The binder, a nanobody, covers a surface of an ABM domain-containing protein where helices and a connecting loop lie beside β-strands, offering both hydrophobic side chains and hydrogen-bonding groups. All structures and binding effects described here are computed, not measured.

Target sequence: MSAENTKKPVIAITRFKAKPEDSEEVKDRHATLASTVRSAVPGLEEARLGRTEDGTWVGVWRWDSQESLRKAQELAHSLPEAEKAFALASDVTGDTLELLQES

Starting nanobody: QLQLVESGGGLVQPGGSLRLSCEASGFTSLIDAMGWYRQAPGKQRELVAFISRGGSTNYADSVKGRFTISRDNAKNTVYLQMNSLRPEDTAIYYCATELRPVFGSGPPYIYWGKGTPVTVSS

Modelled complex:
């Protein structure tokens, strides 16, 4: 691929359920994980956490490239912060999308 | 550090048995699937047996009825009981682990052991 296509931003989406009583801890553990990952892997540009009307949590993490995302995904298998964050989560699903446009 | 530590390989006569073990360490999440591949000299590495986190198993046709895979999730350890061994089972046996990405999506991550040799010979 030409040099102009070497870095394409991607967004990693992670959806999960959690007990309502764990909501503040979910937020705290997400913040800690995001901080740890940002320090360890260059390329995490934004890490947002939201919740849908039906109560599904959605993490939306923007990466500067697929390569950066994959490095972070691999690292997370050995991060206690990732284990702790996902210990509160069930029914975890995810997507990764190429960022085609933003305004 | 992520490690796969294999044991149980060796030399055995046809018709004999061996039990392979593989302990995975350094992983902070439950491994989705664990199992064994093997590679004989001059051949491609092939699946032998895999077992999911929930206990579902998958075997190569050539070993069905002779080999049994099991796992201990608390120890992140997988076992392969190999019975009725044949000379064609001679190979280096590799432990493998498979994990889905922790966040987002993508192909699974496969981590490989260094392999343990098994020789079946009279």
């Amino acid at each position: 691929m030409s040099a102009e296509n070497t870095k394409k931003p991607v967004i990693a989406i992670t959806r999960f359920k959690a007990k309502p009583e764990d909501s503040e801890e979910v937020k705290d553990r997400h913040a800690t994980l995001a901080s740890t990952v940002r320090s360890a892997v260059p390329g995490l540009e934004e890490a947002r956490l939201g919740r849908t009307e039906d109560g599904t949590w959605v993490g939306v993490w923007r990466w500067d490239s697929q390569e950066s995302l994959r490095k972070a995904q691999e690292l997370a298998h050995s991060l206690p912060e990732a284990e702790k964050a996902f210990a509160l989560a069930s029914d975890v699903t995810g997507d990764t999308l190429e960022l085609l446009q933003e305004s | 550090q992520l490690q796969l530590v294999e044991s149980g390989g060796g030399l055995v006569q046809p018709g004999g048995s061996l039990r392979l073990s593989c302990e995975a360490s350094g992983f902070t999440s439950l491994i989705d699937a664990m199992g064994w591949y093997r590679q004989a000299p001059g051949k491609q590495r092939e699946l032998v047996a895999f077992i999911s986190r929930g206990g579902s198993t998958n075997y190569a046709d050539s070993v069905k009825g002779r080999f049994t895979i099991s796992r201990d999730n608390a120890k992140n350890t997988v076992y392969l009981q190999m019975n009725s061994l044949r000379p064609e089972d001679t190979a280096i046996y590799y432990c493998a682990t498979e994990l889905r990405p922790v966040f987002g999506s993508g192909p699974p991550y496969i981590y490989w052991g260094k392999g343990t040799p098994v020789t079946v010979s009279s």

Numbering is sequential along each chain and follows no antibody scheme. Each round modifies the working design, the best so far.

## Round 1: G104N and Y111R

In the binder's CDR3, the Gly104 backbone hydrogen-bonds to target Thr14, and Tyr111 grazes target Glu74. The predicted consequence of G104N with Y111R for complex formation is a loss.

Asn104 rests against target Asp95 without the Thr14 bond, Arg111 brushes target His77, and binder Thr28 loses its bonds to that histidine. A side chain at 104 may displace the loop.

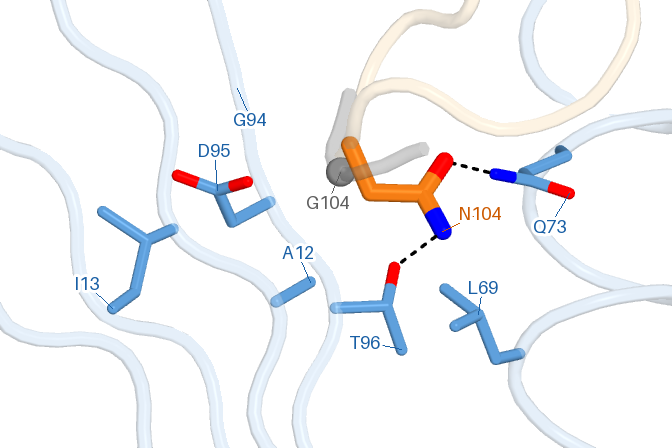
G104N near target Gln73 and Asp95, with the old residue gray, the new one orange and target residues blue. Dashes in these pictures mark polar contacts in a single prediction; the text counts only contacts that most of the models share.

## Round 2: L99I and Y111F

CDR3 Leu99 lies against target His77, while Tyr111 is peripheral. The L99I/Y111F variant is predicted to bind far less tightly than the working design. It has no reliable pose, so contacts cannot explain the cost of these conservative substitutions.

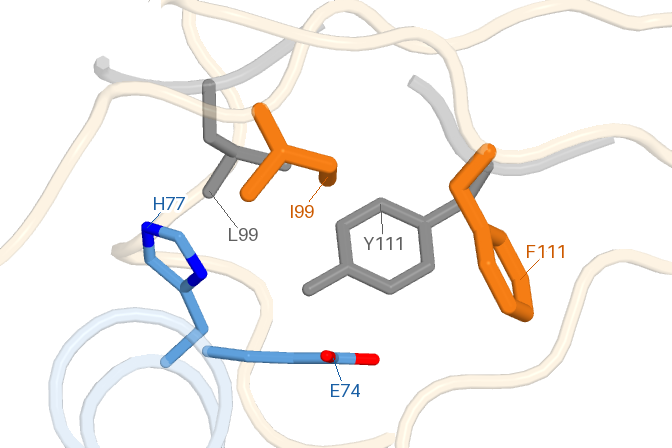
L99I and Y111F overlaid on the earlier pose, beside target Glu74 and His77.

## Round 3: F27Q and Y109Q

CDR1 Phe27 skims target His77, and CDR3 Tyr109 touches target Arg70 and Glu74, bonding to the arginine's backbone. Predicted affinity for the F27Q/Y109Q variant drops sharply. Its placement is uncertain, and neither substitution can be singled out.

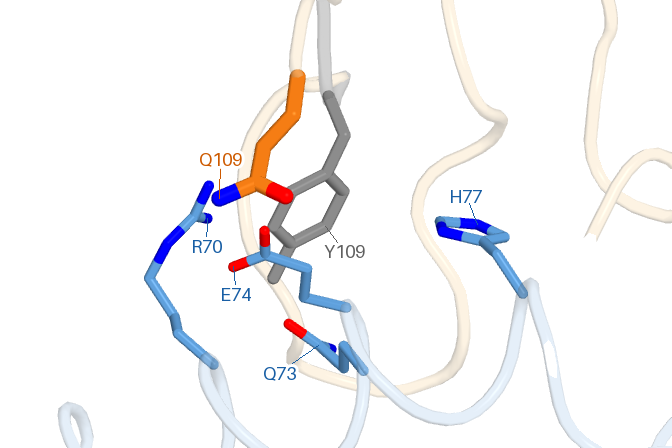
Y109Q overlaid on the earlier pose, near target Arg70, Gln73, Glu74 and His77.

## Round 4: G104F and Y111T

These substitutions replace Gly104, bonded to target Thr14, and Tyr111, at the edge of target Glu74. In our computational screen, the pair is predicted to weaken binding greatly. No dependable pose emerges; plausibly the loop cannot accommodate a ring at 104.

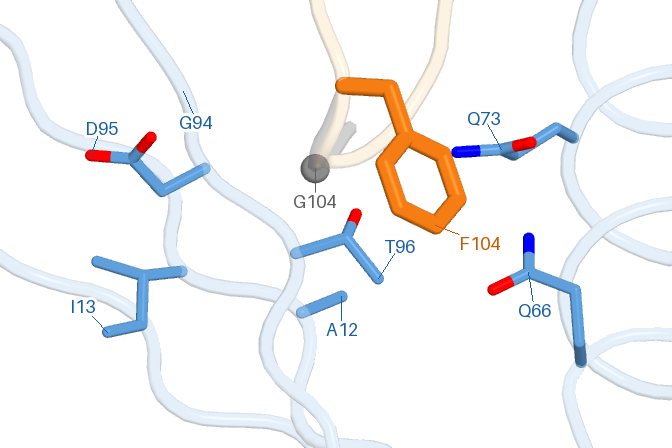
G104F overlaid on the earlier pose, near target Ala12, Ile13 and Asp95.

## Round 5: R100Q and G104Y

CDR3 Arg100 and Gly104 bond through their backbones to target His77 and Thr14, respectively. I'd call R100Q with G104Y a heavy loser for predicted binding. The complex cannot be modelled with confidence. Glycine's size or flexibility probably matters at 104, although it is never replaced alone.

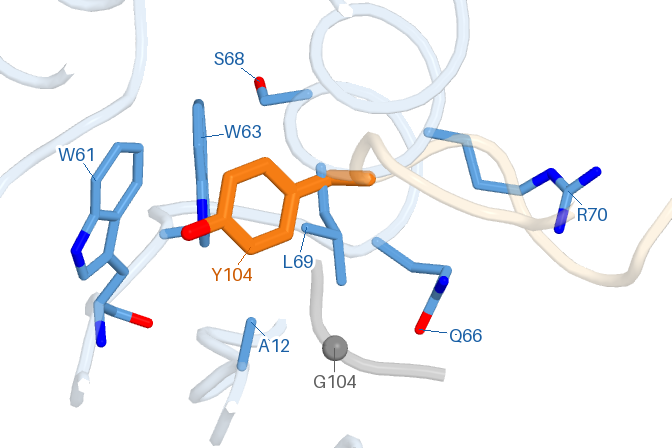
G104Y overlaid on the earlier pose, near target Trp61, Trp63 and Leu69.

## Round 6: G106A and P107S

In CDR3, Gly106 grazes target Arg70 and Pro107 leans on it. For G106A with P107S, the computed effect on complex formation is a loss. Neither new residue keeps a consistent contact, and binder Ser105 loses its bond to the backbone of target Thr96. The glycine-proline pair may shape this turn.

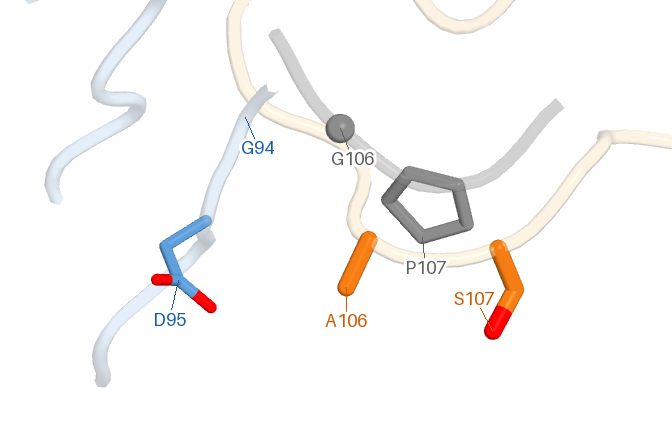
G106A and P107S with target Gly94 and Asp95, the old binder overlaid on the new pose.

## Round 7: P101G and V102I

CDR3 Pro101 touches target Gln73, and Val102 meets target Ala76, His77 and Phe86. The modelled P101G/V102I complex is less tight than that of the working design.

Ile102 keeps valine's partners and adds a backbone bond to target Gln73, but Gly101 disengages. Binder Phe27 gains contacts while Thr28 loses its bonds to target His77. Removing proline may loosen the loop.

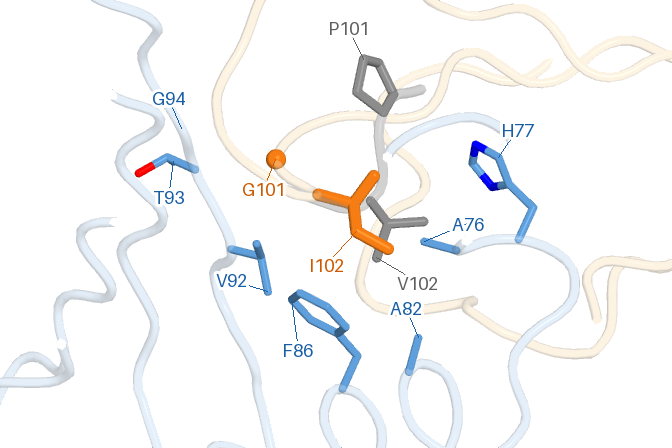
P101G and V102I near target Ala76, His77 and Phe86.

## Round 8: R100N and S105T

Binder Arg100 bonds to target His77. CDR3 Ser105 touches target Asp95 and hydrogen-bonds to target Gln73 and Thr96. Predicted affinity for the R100N/S105T variant falls steeply. No trustworthy pose shows why, though threonine's branch beside the backbone might distort this closely bonded stretch.

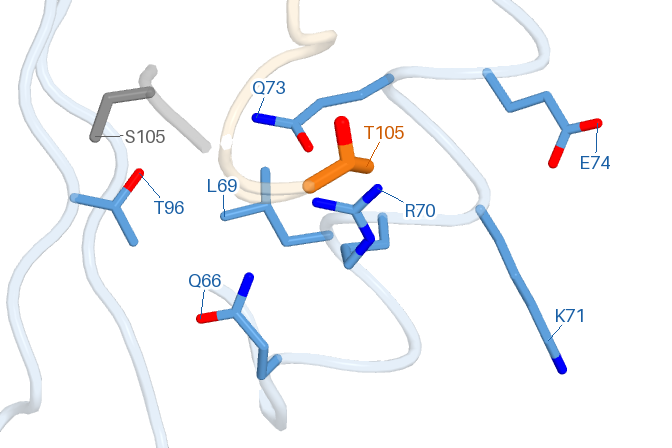
S105T overlaid on the earlier pose, near target Arg70, Gln73 and Thr96.

## Round 9: T28I and V102A

CDR1 Thr28 bonds to the backbone of target His77 and touches target Ser78, Leu79 and Glu83. Binder Val102 sits against target Ala76, His77 and Phe86. Our screen predicts that T28I with V102A strengthens binding, and both are carried forward.

Ile28 only grazes target Glu83, and Ala102 retains just Phe86. Binder Phe27 settles onto target Ala76, His77 and Ala82, while binder Phe103 leaves target Trp63 and Leu69. The smaller alanine may make room for the Phe27 ring, but neither substitution is tested alone.

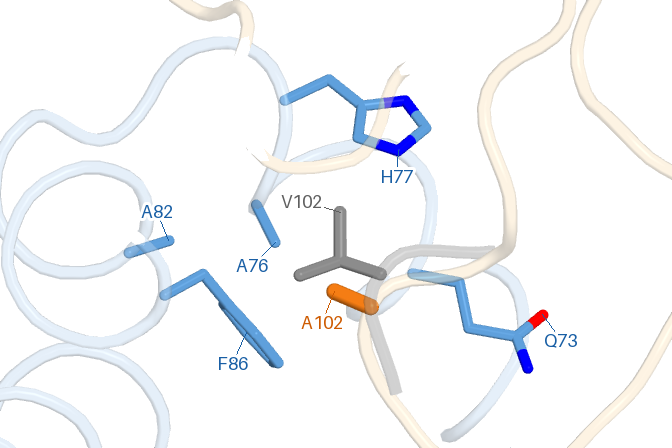
V102A near target Ala76, His77, Ala82 and Phe86.

## Round 10: S29A and E98K

CDR1 Ser29 hydrogen-bonds to target Glu83 and touches target Phe86; CDR3 Glu98 has no lasting contact. I'd call S29A with E98K a winner for predicted binding, and both join the working design.

Ala29 lightly touches target Phe86, Ala89 and Val92, and Lys98 stays unengaged. Binder Leu30 gains target Val92, while Phe103 stops packing against target Gln73. Alanine may suit this nonpolar patch, or the charge reversal may suit an acidic target.

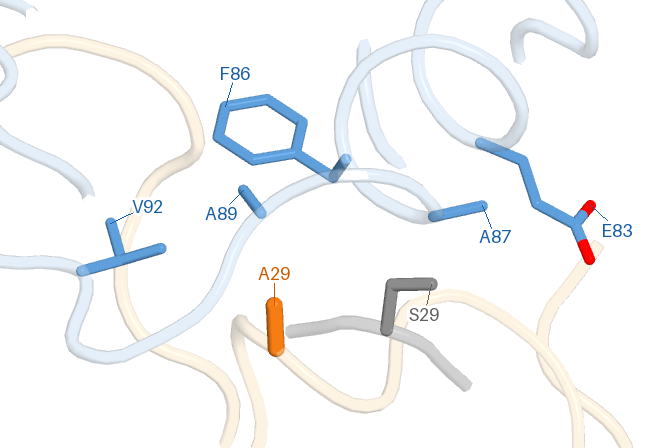
S29A near target Glu83, Phe86, Ala89 and Val92.

## Round 11: S105R and Y109F

Binder Ser105 engages target Gln73, Asp95 and Thr96, and Tyr109 now lies along target Gln73, Glu74 and His77. S105R with Y109F makes essentially no difference to predicted complex formation and is not kept.

Arg105 preserves serine's backbone bonds and forms a salt bridge with target Asp95. Phe109 keeps tyrosine's partners and, like binder Pro107, reaches target Arg70. The cost of removing water from the charges may offset these additions.

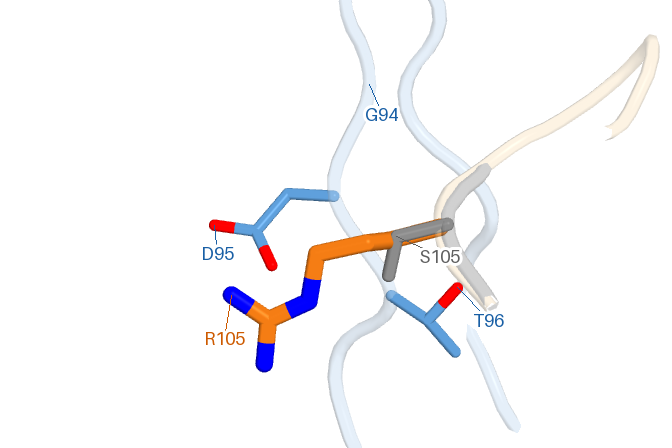
S105R beside target Gly94, Asp95 and Thr96.

## Round 12: L30Y and P101I

CDR1 Leu30 nestles against target Phe86 and Val92, and binder Pro101 against target Gln73. The L30Y/P101I variant is expected to bind much less tightly than the working design.

Ile101 keeps proline's partner, but Tyr30 trades target Val92 for His77 and Ala82. Binder Phe27 loses target Ala82, and binder Gln1 its bond to target Glu83. The larger ring may be crowding CDR1.

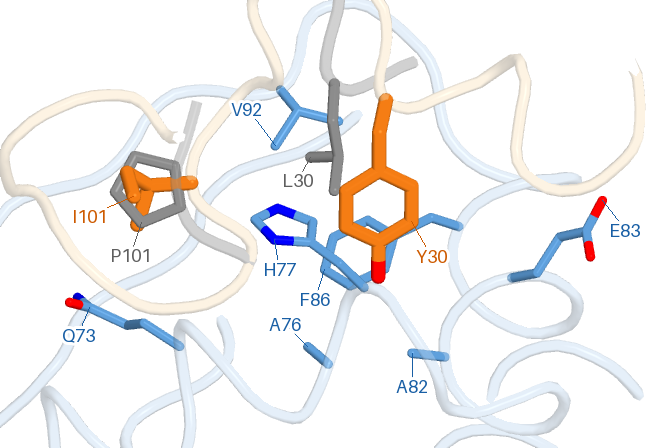
L30Y and P101I near target Gln73, His77, Phe86 and Val92.

## Round 13: S105G and Y109L

Binder Ser105 uses both hydroxyl and backbone to hold target Thr96, while Tyr109 covers target Gln73, Glu74 and His77. Predicted affinity for the S105G/Y109L variant stays about the same, so the working design stands.

Gly105 bonds through its backbone to target Gln73, Asp95 and Thr96, and Leu109 retains target Glu74 and His77. The backbone at 105 seems to matter more than the hydroxyl.

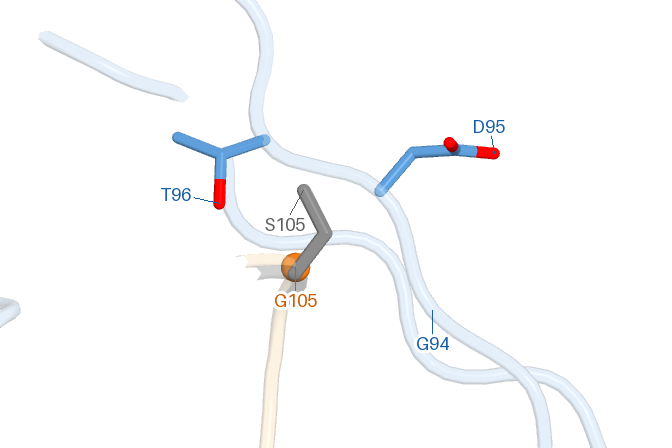
S105G beside target Gly94, Asp95 and Thr96.

## Round 14: D32T and Y109K

CDR1 Asp32 has no regular target partner, whereas Tyr109 rests on target Gln73, Glu74 and His77. In our screen, D32T with Y109K is predicted to strengthen binding, and both are adopted.

Neither new residue holds a stable contact, so contacts do not explain the gain. As in round 10, the binder becomes more positive, which may improve long-range attraction.

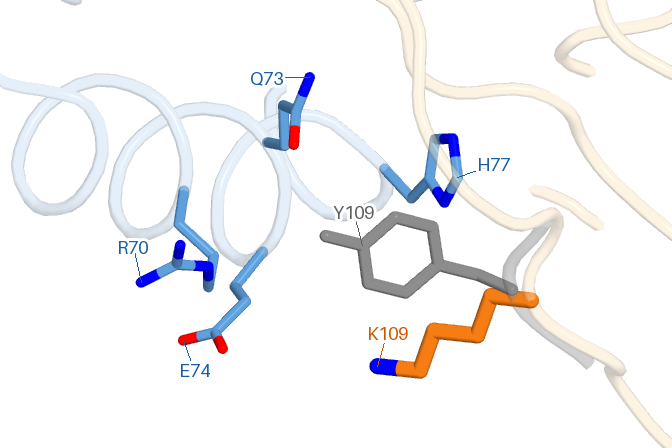
Y109K near target Arg70, Gln73, Glu74 and His77.

## Round 15: A29I and F103Y

Binder Ala29 touches target Ala89. CDR3 Phe103 sits among target Leu33, Val37, Trp61, Ala72 and Ala76, its backbone bonded to target Gln73. I'd call A29I with F103Y a major loser for predicted binding.

No reliable pose results. A hydroxyl may be costly in that hydrophobic pocket, or isoleucine too bulky at 29.

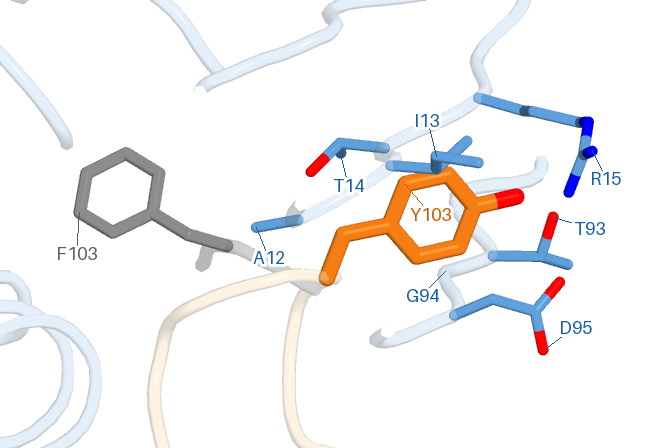
F103Y overlaid on the earlier pose, near target Ala12, Thr14 and Gly94.

## Round 16: L30I and S105T

Binder Leu30 contacts target Phe86 and Val92, and Ser105 links target Gln73 and Thr96. The predicted consequence of L30I with S105T is a large loss in complex formation.

The binder's placement is unresolved. Both variants with Thr105 fare badly while those with arginine or glycine hold level, suggesting trouble with β-branching more than size, though the accompanying substitutions could be responsible.

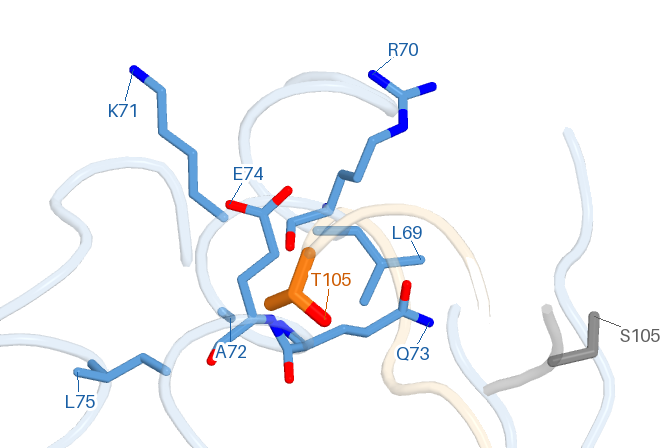
S105T overlaid on the earlier pose, near target Leu69, Arg70 and Gln73.

## The resulting design

The best design comes from round 14. It carries T28I, S29A, D32T, E98K, V102A and Y109K, and is predicted to bind far better than the start, with a confidently modelled interface.

Final sequence: QLQLVESGGGLVQPGGSLRLSCEASGFIALITAMGWYRQAPGKQRELVAFISRGGSTNYADSVKGRFTISRDNAKNTVYLQMNSLRPEDTAIYYCATKLRPAFGSGPPKIYWGKGTPVTVSS

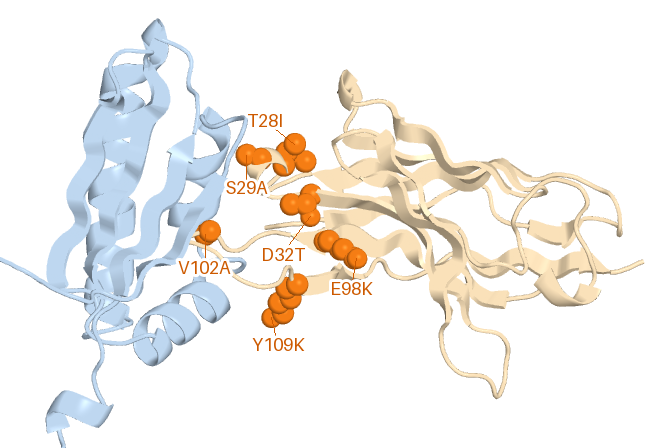
The final complex, with the target pale blue, the binder pale orange and side chains that differ from the start as orange spheres.

The predictions favor a CDR3 that places Phe103 in the target's hydrophobic pocket and offers backbone hydrogen bonds from Arg100, Phe103, Gly104 and Ser105. Binder Leu99 and Pro101 support it against target His77 and Gln73. In CDR1, they favor aromatic Phe27 against target His77 and Ala82, and aliphatic Leu30 against target Phe86 and Val92. Small side chains at binder positions 29 and 102 and a more positive charge accompany the gains, while 109 needs no ring.

Because all substitutions come in pairs, individual preferences remain inferences. On that footing, the predictions favor keeping the binder's Gly106–Pro107 turn and avoiding a larger residue at 104, tyrosine at 30 or 103, and β-branched residues at 29, 30, 99, 101 or 105.